The target was a DUF2283 domain-containing protein from Chloroflexota.

Target sequence: MKVRYDREADILVIEWLPGGVIDHAEHTGSLIAHFTADGRLVLLEILDARRFLAQVLQAALQGEGVLT

Starting nanobody, numbered sequentially rather than by an antibody scheme: QVQLQESGGGLVQAGGSLRLSCAASGSISKFYATGWYRQAPGKEREFVAGIYWFGITYYADSVKGRFTISRDNAKNTVYLQMNSLKPEDTAVYYCAVIRRPSGYFSLGDPEDYDYWGQGTQVTVSS

This is the structural model for those sequences.
């Protein structure tokens, strides 16, 4: 698994299956997921990544995932 | 509006090489993906090669190992290096871009591309 962050676009790119062959993708909400022909996840883009990471970190620090 | 202009086509003998260029009126790095398609007389357009904004490239089986797609953001240009050309590669070559993906999409589906160039003829003689 390889993870990188594009600062200009604010997108977190997660290569879940490095070397996997992308056949198709789906853009839903703040996620773009890329799949092999048989449906395995190859790469995930998380848009608005700073907001996503801040919420994940806050939940992890509180232990029970409550953000208010 | 985006305008795409291909160049670099021409006549070449089998075994030869050509490099196609696709220049864009906007920043090429702002497009989600850029692809090359080709269409021979009497045939449908077929996918040749594509490059995502995150740098991963994809090729049709018929051109793997012979063609290379690349991007030069400073020159706002995408290239297709075509080596070991065959008469079967004879076609009009089009560049196309996906500006903003929505829902289900694929680089291999021409309906998922938002803008197309005018095309450049490549002719490979035996």
């Amino acid at each position: 698994m390889k993870v990188r962050y594009d600062r200009e676009a604010d997108i977190l790119v997660i290569e879940w299956l490095p070397g996997g062959v992308i056949d198709h993708a789906e853009h839903t909400g703040s996620l773009i997921a890329h799949f092999t022909a048989d449906g395995r996840l190859v790469l995930l883009e998380i848009l608005d990544a700073r907001r996503f990471l801040a919420q994940v970190l806050q939940a992890a620090l509180q232990g029970e995932g409550v953000l208010t | 509006q985006v305008q795409l202009q291909e160049s670099g086509g021409g006549l070449v003998q089998a075994g030869g090489s050509l490099r196609l260029s696709c220049a864009a009126s906007g920043s090429i790095s702002k497009f989600y993906a850029t692809g090359w398609y080709r269409q021979a007389p009497g045939k449908e357009r077929e996918f040749v090669a594509g490059i995502y904004w995150f740098g991963i490239t994809y090729y049709a089986d018929s051109v793997k190992g012979r063609f290379t797609i690349s991007r030069d953001n400073a020159k706002n240009t995408v290239y297709l290096q075509m080596n070991s050309l065959k008469p079967e590669d004879t076609a009009v070559y089009y560049c196309a871009v996906i500006r903003r993906p929505s829902g289900y999409f694929s680089l291999g589906d021409p309906e998922d591309y938002d803008y197309w160039g005018q095309g450049t003829q490549v002719t490979v003689s035996s």

All structures and binding effects described here were computed, not measured, and may be mistaken.

The first candidate carried F54H in the binder's CDR2. F54 had packed against target H34, L43 and E45, with its backbone hydrogen-bonded to target R4. The result was a predicted loss, and the starting design remained the parent. No reliable pose emerged, perhaps because this design depended on the larger, less polar ring.

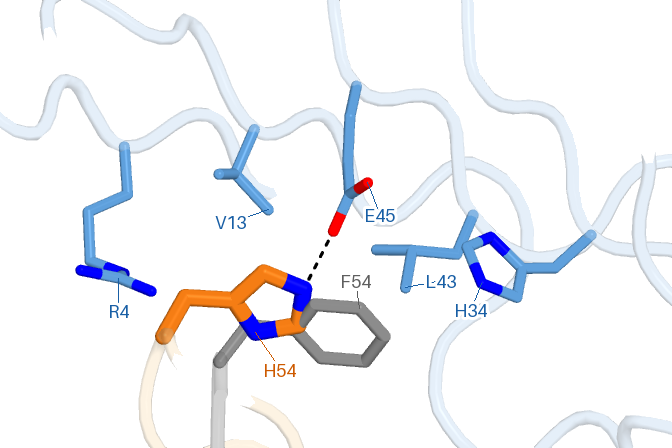
F54H beside target R4, V13, H34, L43 and E45, with the old side chain gray, the new one orange and the target's residues blue. Throughout, dashed lines are the polar contacts of just the one model drawn; the text goes by what most predictions agree on, which may be fewer bonds.

Y104L and F105V were tried together in CDR3. Y104 had rested on target H24, while F105 paired backbones with target A25 and packed against A25, I32 and H34. This candidate was a far poorer predicted binder and could not be placed with confidence. Losing two neighboring rings probably removed too much packing, though their separate effects were unknown.

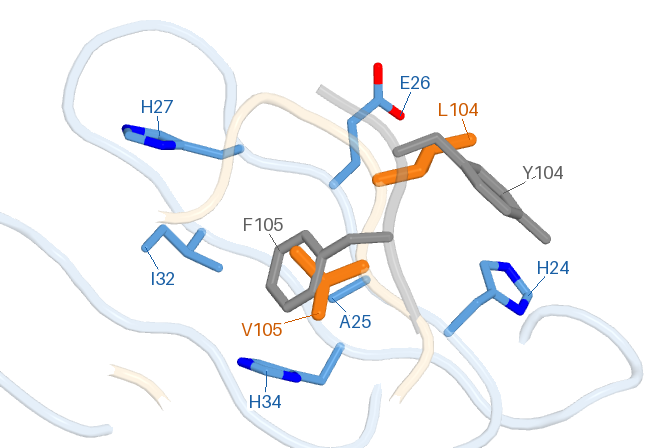
Y104L and F105V laid onto the parent's pose, near target H24, A25, E26, H27, I32 and H34.

F54V put a small, branched side chain in place of the ring that lay against target H34, L43 and E45. It was predicted to be damaging, and its pose was uncertain. Valine is nonpolar but may be too short to span these residues.

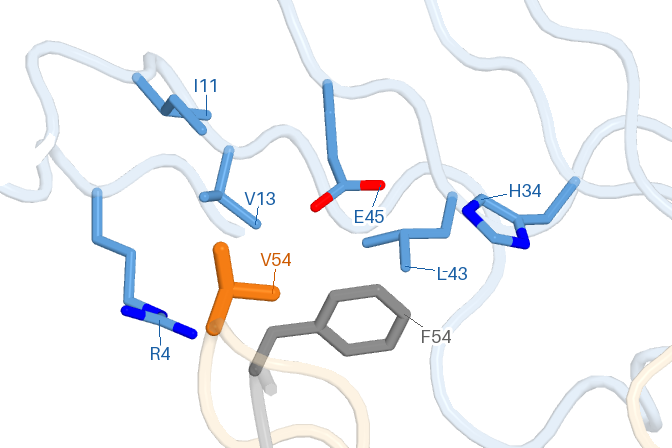
F54V with target R4, V13, H34, L43 and E45.

I56W changed a CDR2 residue that had only grazed target E15 and L43. The candidate was a better predicted binder and became the parent. W56 packed against target E15, I22, V42 and L43, and binder K30 gained a salt bridge to target E8. The broad indole ring likely covered a largely nonpolar patch that isoleucine could hardly reach.

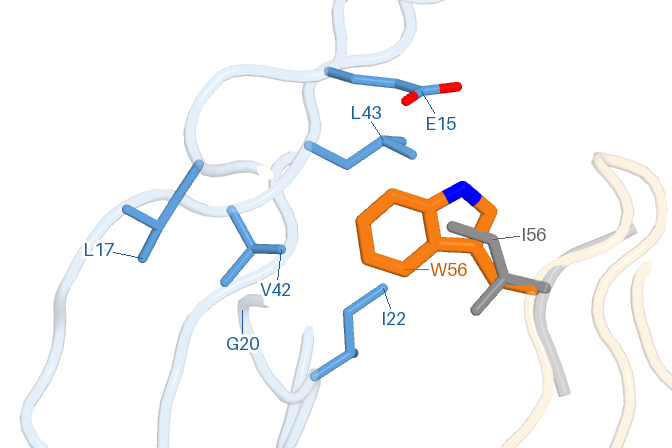
I56W with target E15, L17, G20, I22, V42 and L43.

F54H was then tested alongside W56, in a parent where F54 touched target I22, H34, L43 and E45. By the model, this candidate was less likely to bind. H54 kept the backbone bond to target R4 and the packing on L43 and E45, but lost I22 and H34, and the binder's K30 salt bridge disappeared. In this setting histidine seemed to give up packing without a new bond in return.

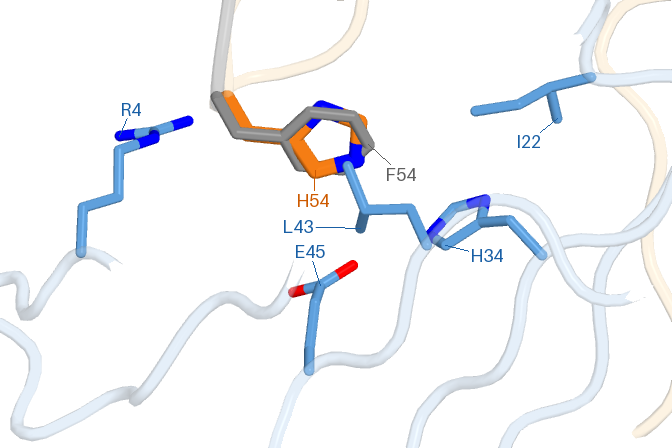
F54H with target R4, I22, H34, L43 and E45.

F105K introduced a charge where the binder's ring had lain on target A25 and I32 and its backbone had paired with A25. A large predicted loss followed. The binder adopted a different pose, in which K105 had no lasting contact with the target. This nonpolar spot probably offered nothing to compensate for burying a charged amine.

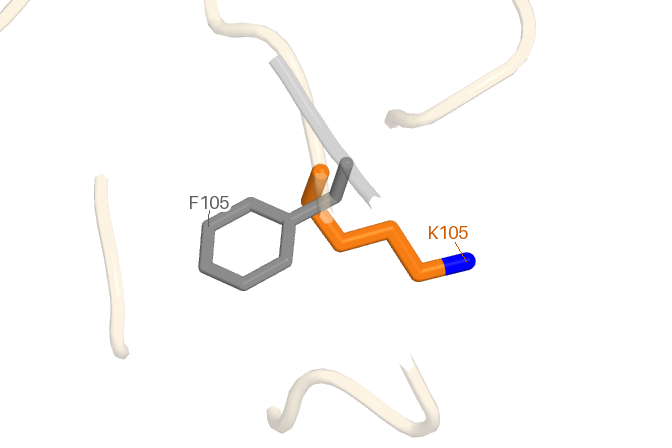
F105K with the parent laid onto the candidate's pose and no target residue near enough to draw.

The next candidate combined Y58K in CDR2 with G103E and S106Y in CDR3. Y58 had packed on target V21, G103 had paired backbones with target H27, and S106 had touched target H24 and bonded to the D23 backbone. The set was predicted to be tolerated, with no clear gain, and the parent stayed. K58 bonded to the target's I22 backbone and E103 kept the H27 pairing. Y106 still touched target H24 but lost the D23 bond, and the binder's K30 salt bridge was absent. The gains and losses may have cancelled.

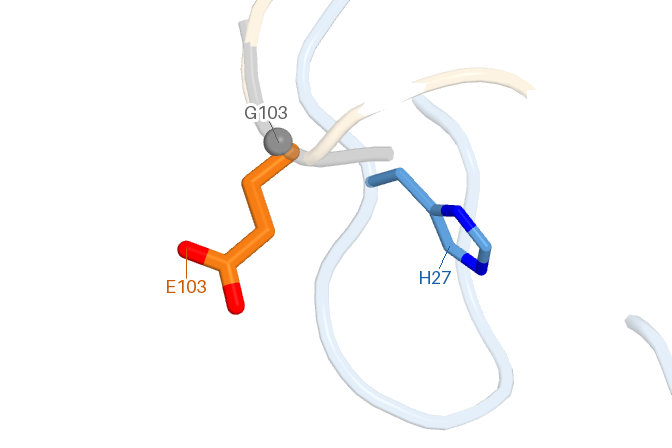
G103E beside target H27.

Y52V and P101Q altered a CDR2 tyrosine that packed on target I22 and H34 and a CDR3 proline whose backbone bonded to target H27. Together they were predicted to be severely damaging, and no dependable pose was found. Removing the ring may have left a gap, or removing the proline may have loosened the loop.

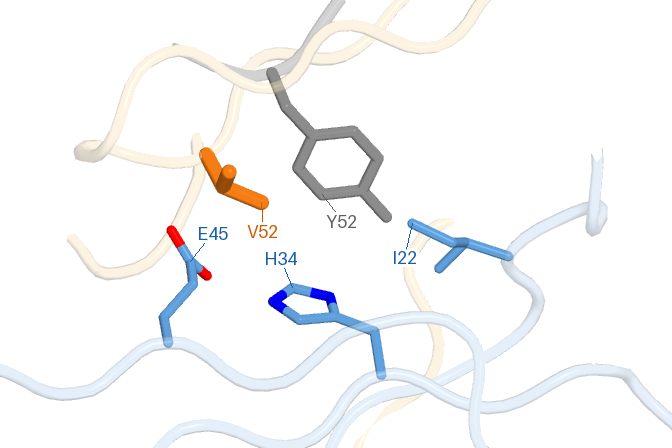
Y52V with target I22, H34 and E45.

W56I and Y104D replaced the tryptophan covering target E15, I22, V42 and L43 and the tyrosine on target H24. The candidate was a poorer predicted binder. I56 reached only target E15 and L43. D104 bonded to the target's H27 backbone but sat against the like charge of E26, and binder G103 lost its pairing with H27. Reduced packing and charge repulsion could both have contributed.

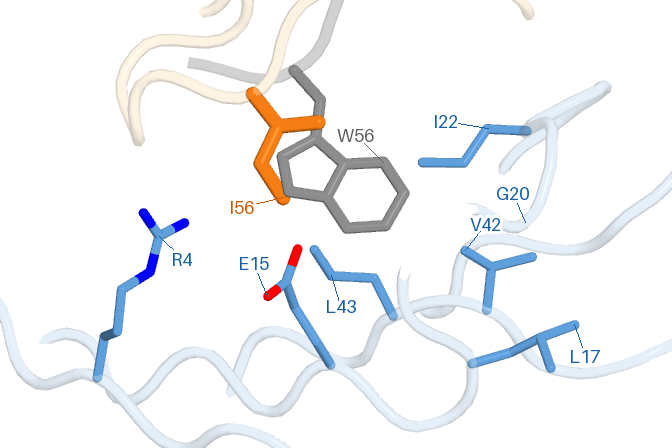
W56I with target R4, E15, L17, G20, I22, V42 and L43.

Y58K, G103N and F105L came next. The old residues had, respectively, packed on target V21, paired with the target's H27 backbone, and paired with target A25 while packing on A25 and I32. This was a predicted gain, and the candidate became the parent. K58 formed a salt bridge with target D23 and bonded to its backbone. N103 and L105 kept their backbone pairings, although L105 did not reach target I32. Binder Y104 gained contact with target E26, while binder Y32 stopped packing on target H34. The new charge pair may have helped, but no substitution was tested alone.

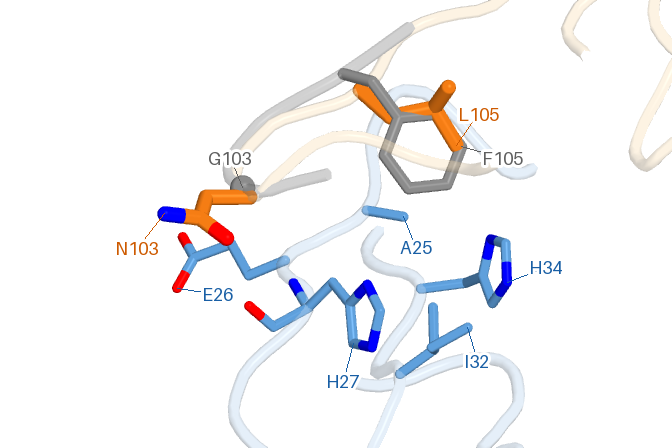
F105L and G103N with target A25, E26, H27, I32 and H34.

W56G, P101I and Y104D affected both CDR2 and CDR3. W56 had covered the patch around target V42 and L43, P101 had met target H27 and I32, and Y104 had lain on target H24 and E26. The model made this candidate much less likely to bind and gave it no convincing pose. Glycine left no side chain for the patch, and aspartate may again have repelled target E26.

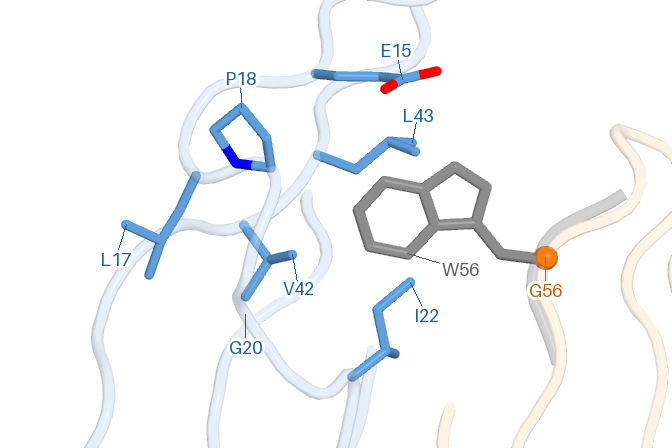
W56G laid onto the parent's pose, near target E15, L17, P18, G20, I22, V42 and L43.

P101I, S102E and Y104S all fell within CDR3. P101 had contacted target H27 and I32, S102 had brushed H27, and Y104 had packed on H24 and E26. The predicted loss was large. I101 packed on target H27 and I32 but lacked the backbone bond, E102 made no persistent contact, and S104 only skimmed target A25. Binder N103 also lost its H27 pairing, suggesting that the loop no longer lay properly along the target's strand.

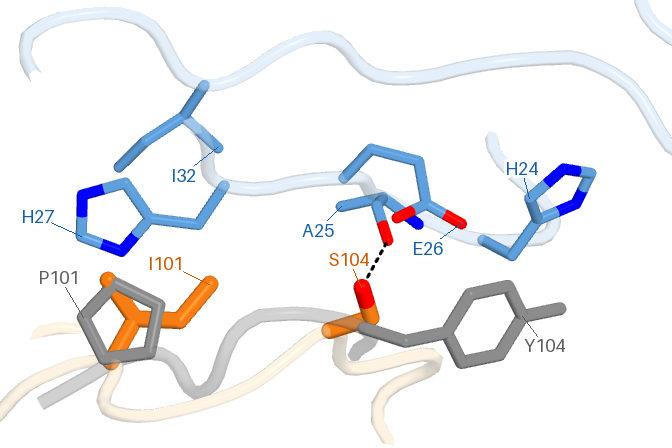
P101I and Y104S with target H24, A25, E26, H27 and I32.

Y32R, W53Y and P101Y changed a residue in each CDR. Y32 had packed on target I32 and E45 and hydrogen-bonded to H34 and E45. W53 had covered target D6, I11 and V13 and also bonded to E45, while P101 met target H27 and I32. The candidate was a much poorer predicted binder, with no trustworthy pose. Disturbing both side chains bonded to target E45 may have mattered, but the cause could not be isolated.

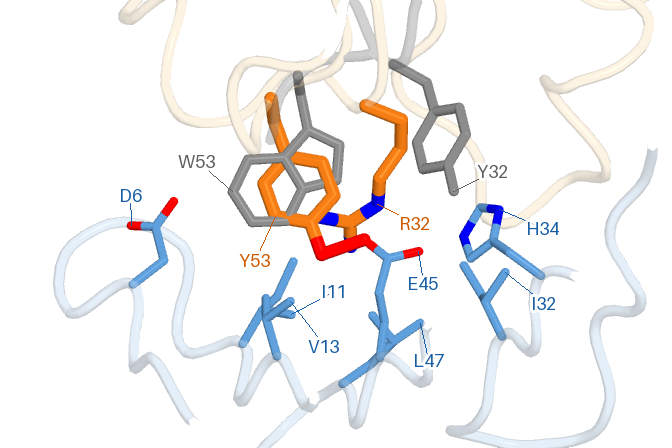
W53Y and Y32R with target D6, I11, V13, I32, H34, E45 and L47.

Y32S, P101R and L105V replaced the binder's tyrosine at target I32, H34 and E45, its proline at H27 and I32, and its leucine at A25. The combination was predicted to be highly damaging, and the pose was unresolved. Shorter side chains at 32 and 105 plausibly left gaps, and arginine may have changed the loop's shape.

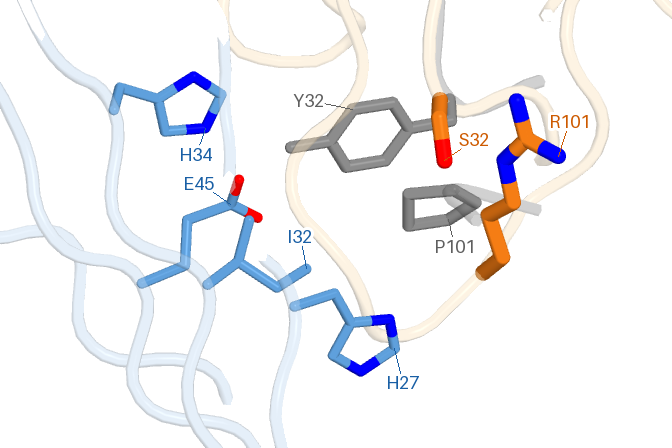
Y32S and P101R laid onto the parent's pose, near target H27, I32, H34 and E45.

F54H was paired with L105F. In the parent, F54 packed on target I22, H34, L43 and E45, and L105 packed only on target A25. By the model, this candidate was more likely to bind, and it became the parent. F105 regained target I32. H54 kept its contacts with target R4, L43 and E45 and now hydrogen-bonded to H34. Since F54H alone had twice been a predicted loss, either the restored phenylalanine outweighed its cost or histidine suited these altered surroundings.

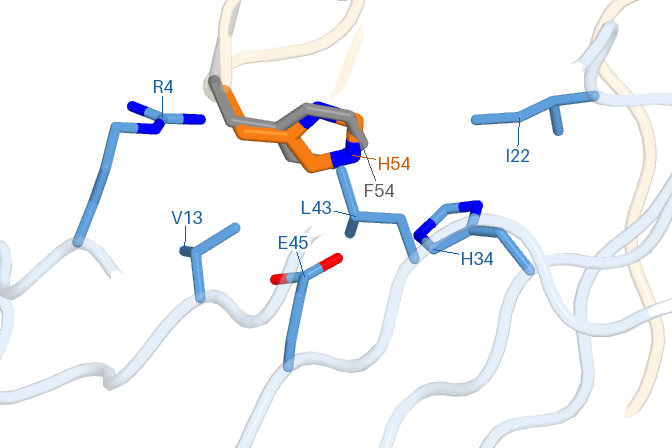
F54H with target R4, V13, I22, H34, L43 and E45.

K30R in CDR1 was combined with N103E and Y104R. K30 had no stable contact in this parent, N103 paired backbones with target H27, and Y104 packed on target H24 and E26. Predicted binding was essentially unchanged, so the parent was kept. R30 formed a salt bridge with target D6, and E103 preserved the pairing. R104 packed on and bonded to target H24 and formed a salt bridge with E26. The contacts did not explain why these added bonds brought no gain.

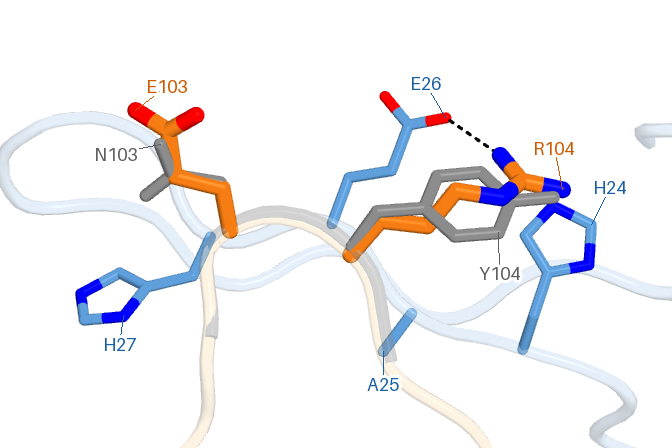
Y104R and N103E with target H24, A25, E26 and H27.

The best design carried F54H, I56W, Y58K and G103N, and was a far better predicted binder than the start. Its interface was modelled with moderate confidence, with K58 bonded to the target's I22 backbone rather than to D23.

Final sequence: QVQLQESGGGLVQAGGSLRLSCAASGSISKFYATGWYRQAPGKEREFVAGIYWHGWTKYADSVKGRFTISRDNAKNTVYLQMNSLKPEDTAVYYCAVIRRPSNYFSLGDPEDYDYWGQGTQVTVSS

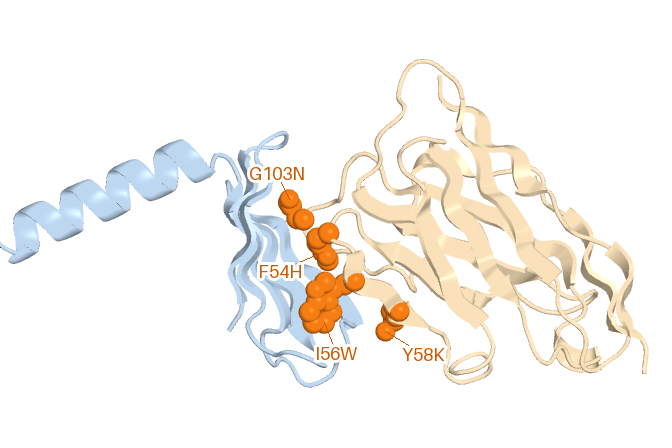
The final complex, with the target pale blue, the binder pale orange and side chains that differ from the start as orange spheres.

Overall, the predictions favored aromatic coverage of the target's strands. The clearest gain came from binder W56 on the patch around target I22, V42 and L43. Binder Y32, Y52 and W53 carried contacts around target H34 and E45, and were replaced only in combinations that fared badly. Position 54 favored a ring, with histidine succeeding only in one combination, and lysine suited position 58 near target I22 and D23.

In CDR3, the predictions favored keeping P101 and the backbone pairings of binder 103 and 105 with target H27 and A25. Position 103 accepted glycine, asparagine or glutamate, position 104 tyrosine or arginine, and position 105 a sizeable nonpolar residue, either phenylalanine or leucine. They argued against lysine at 105 and valine at 54 and, on evidence from combinations only, against shrinking the other packing residues or placing an acid at 104 beside target E26.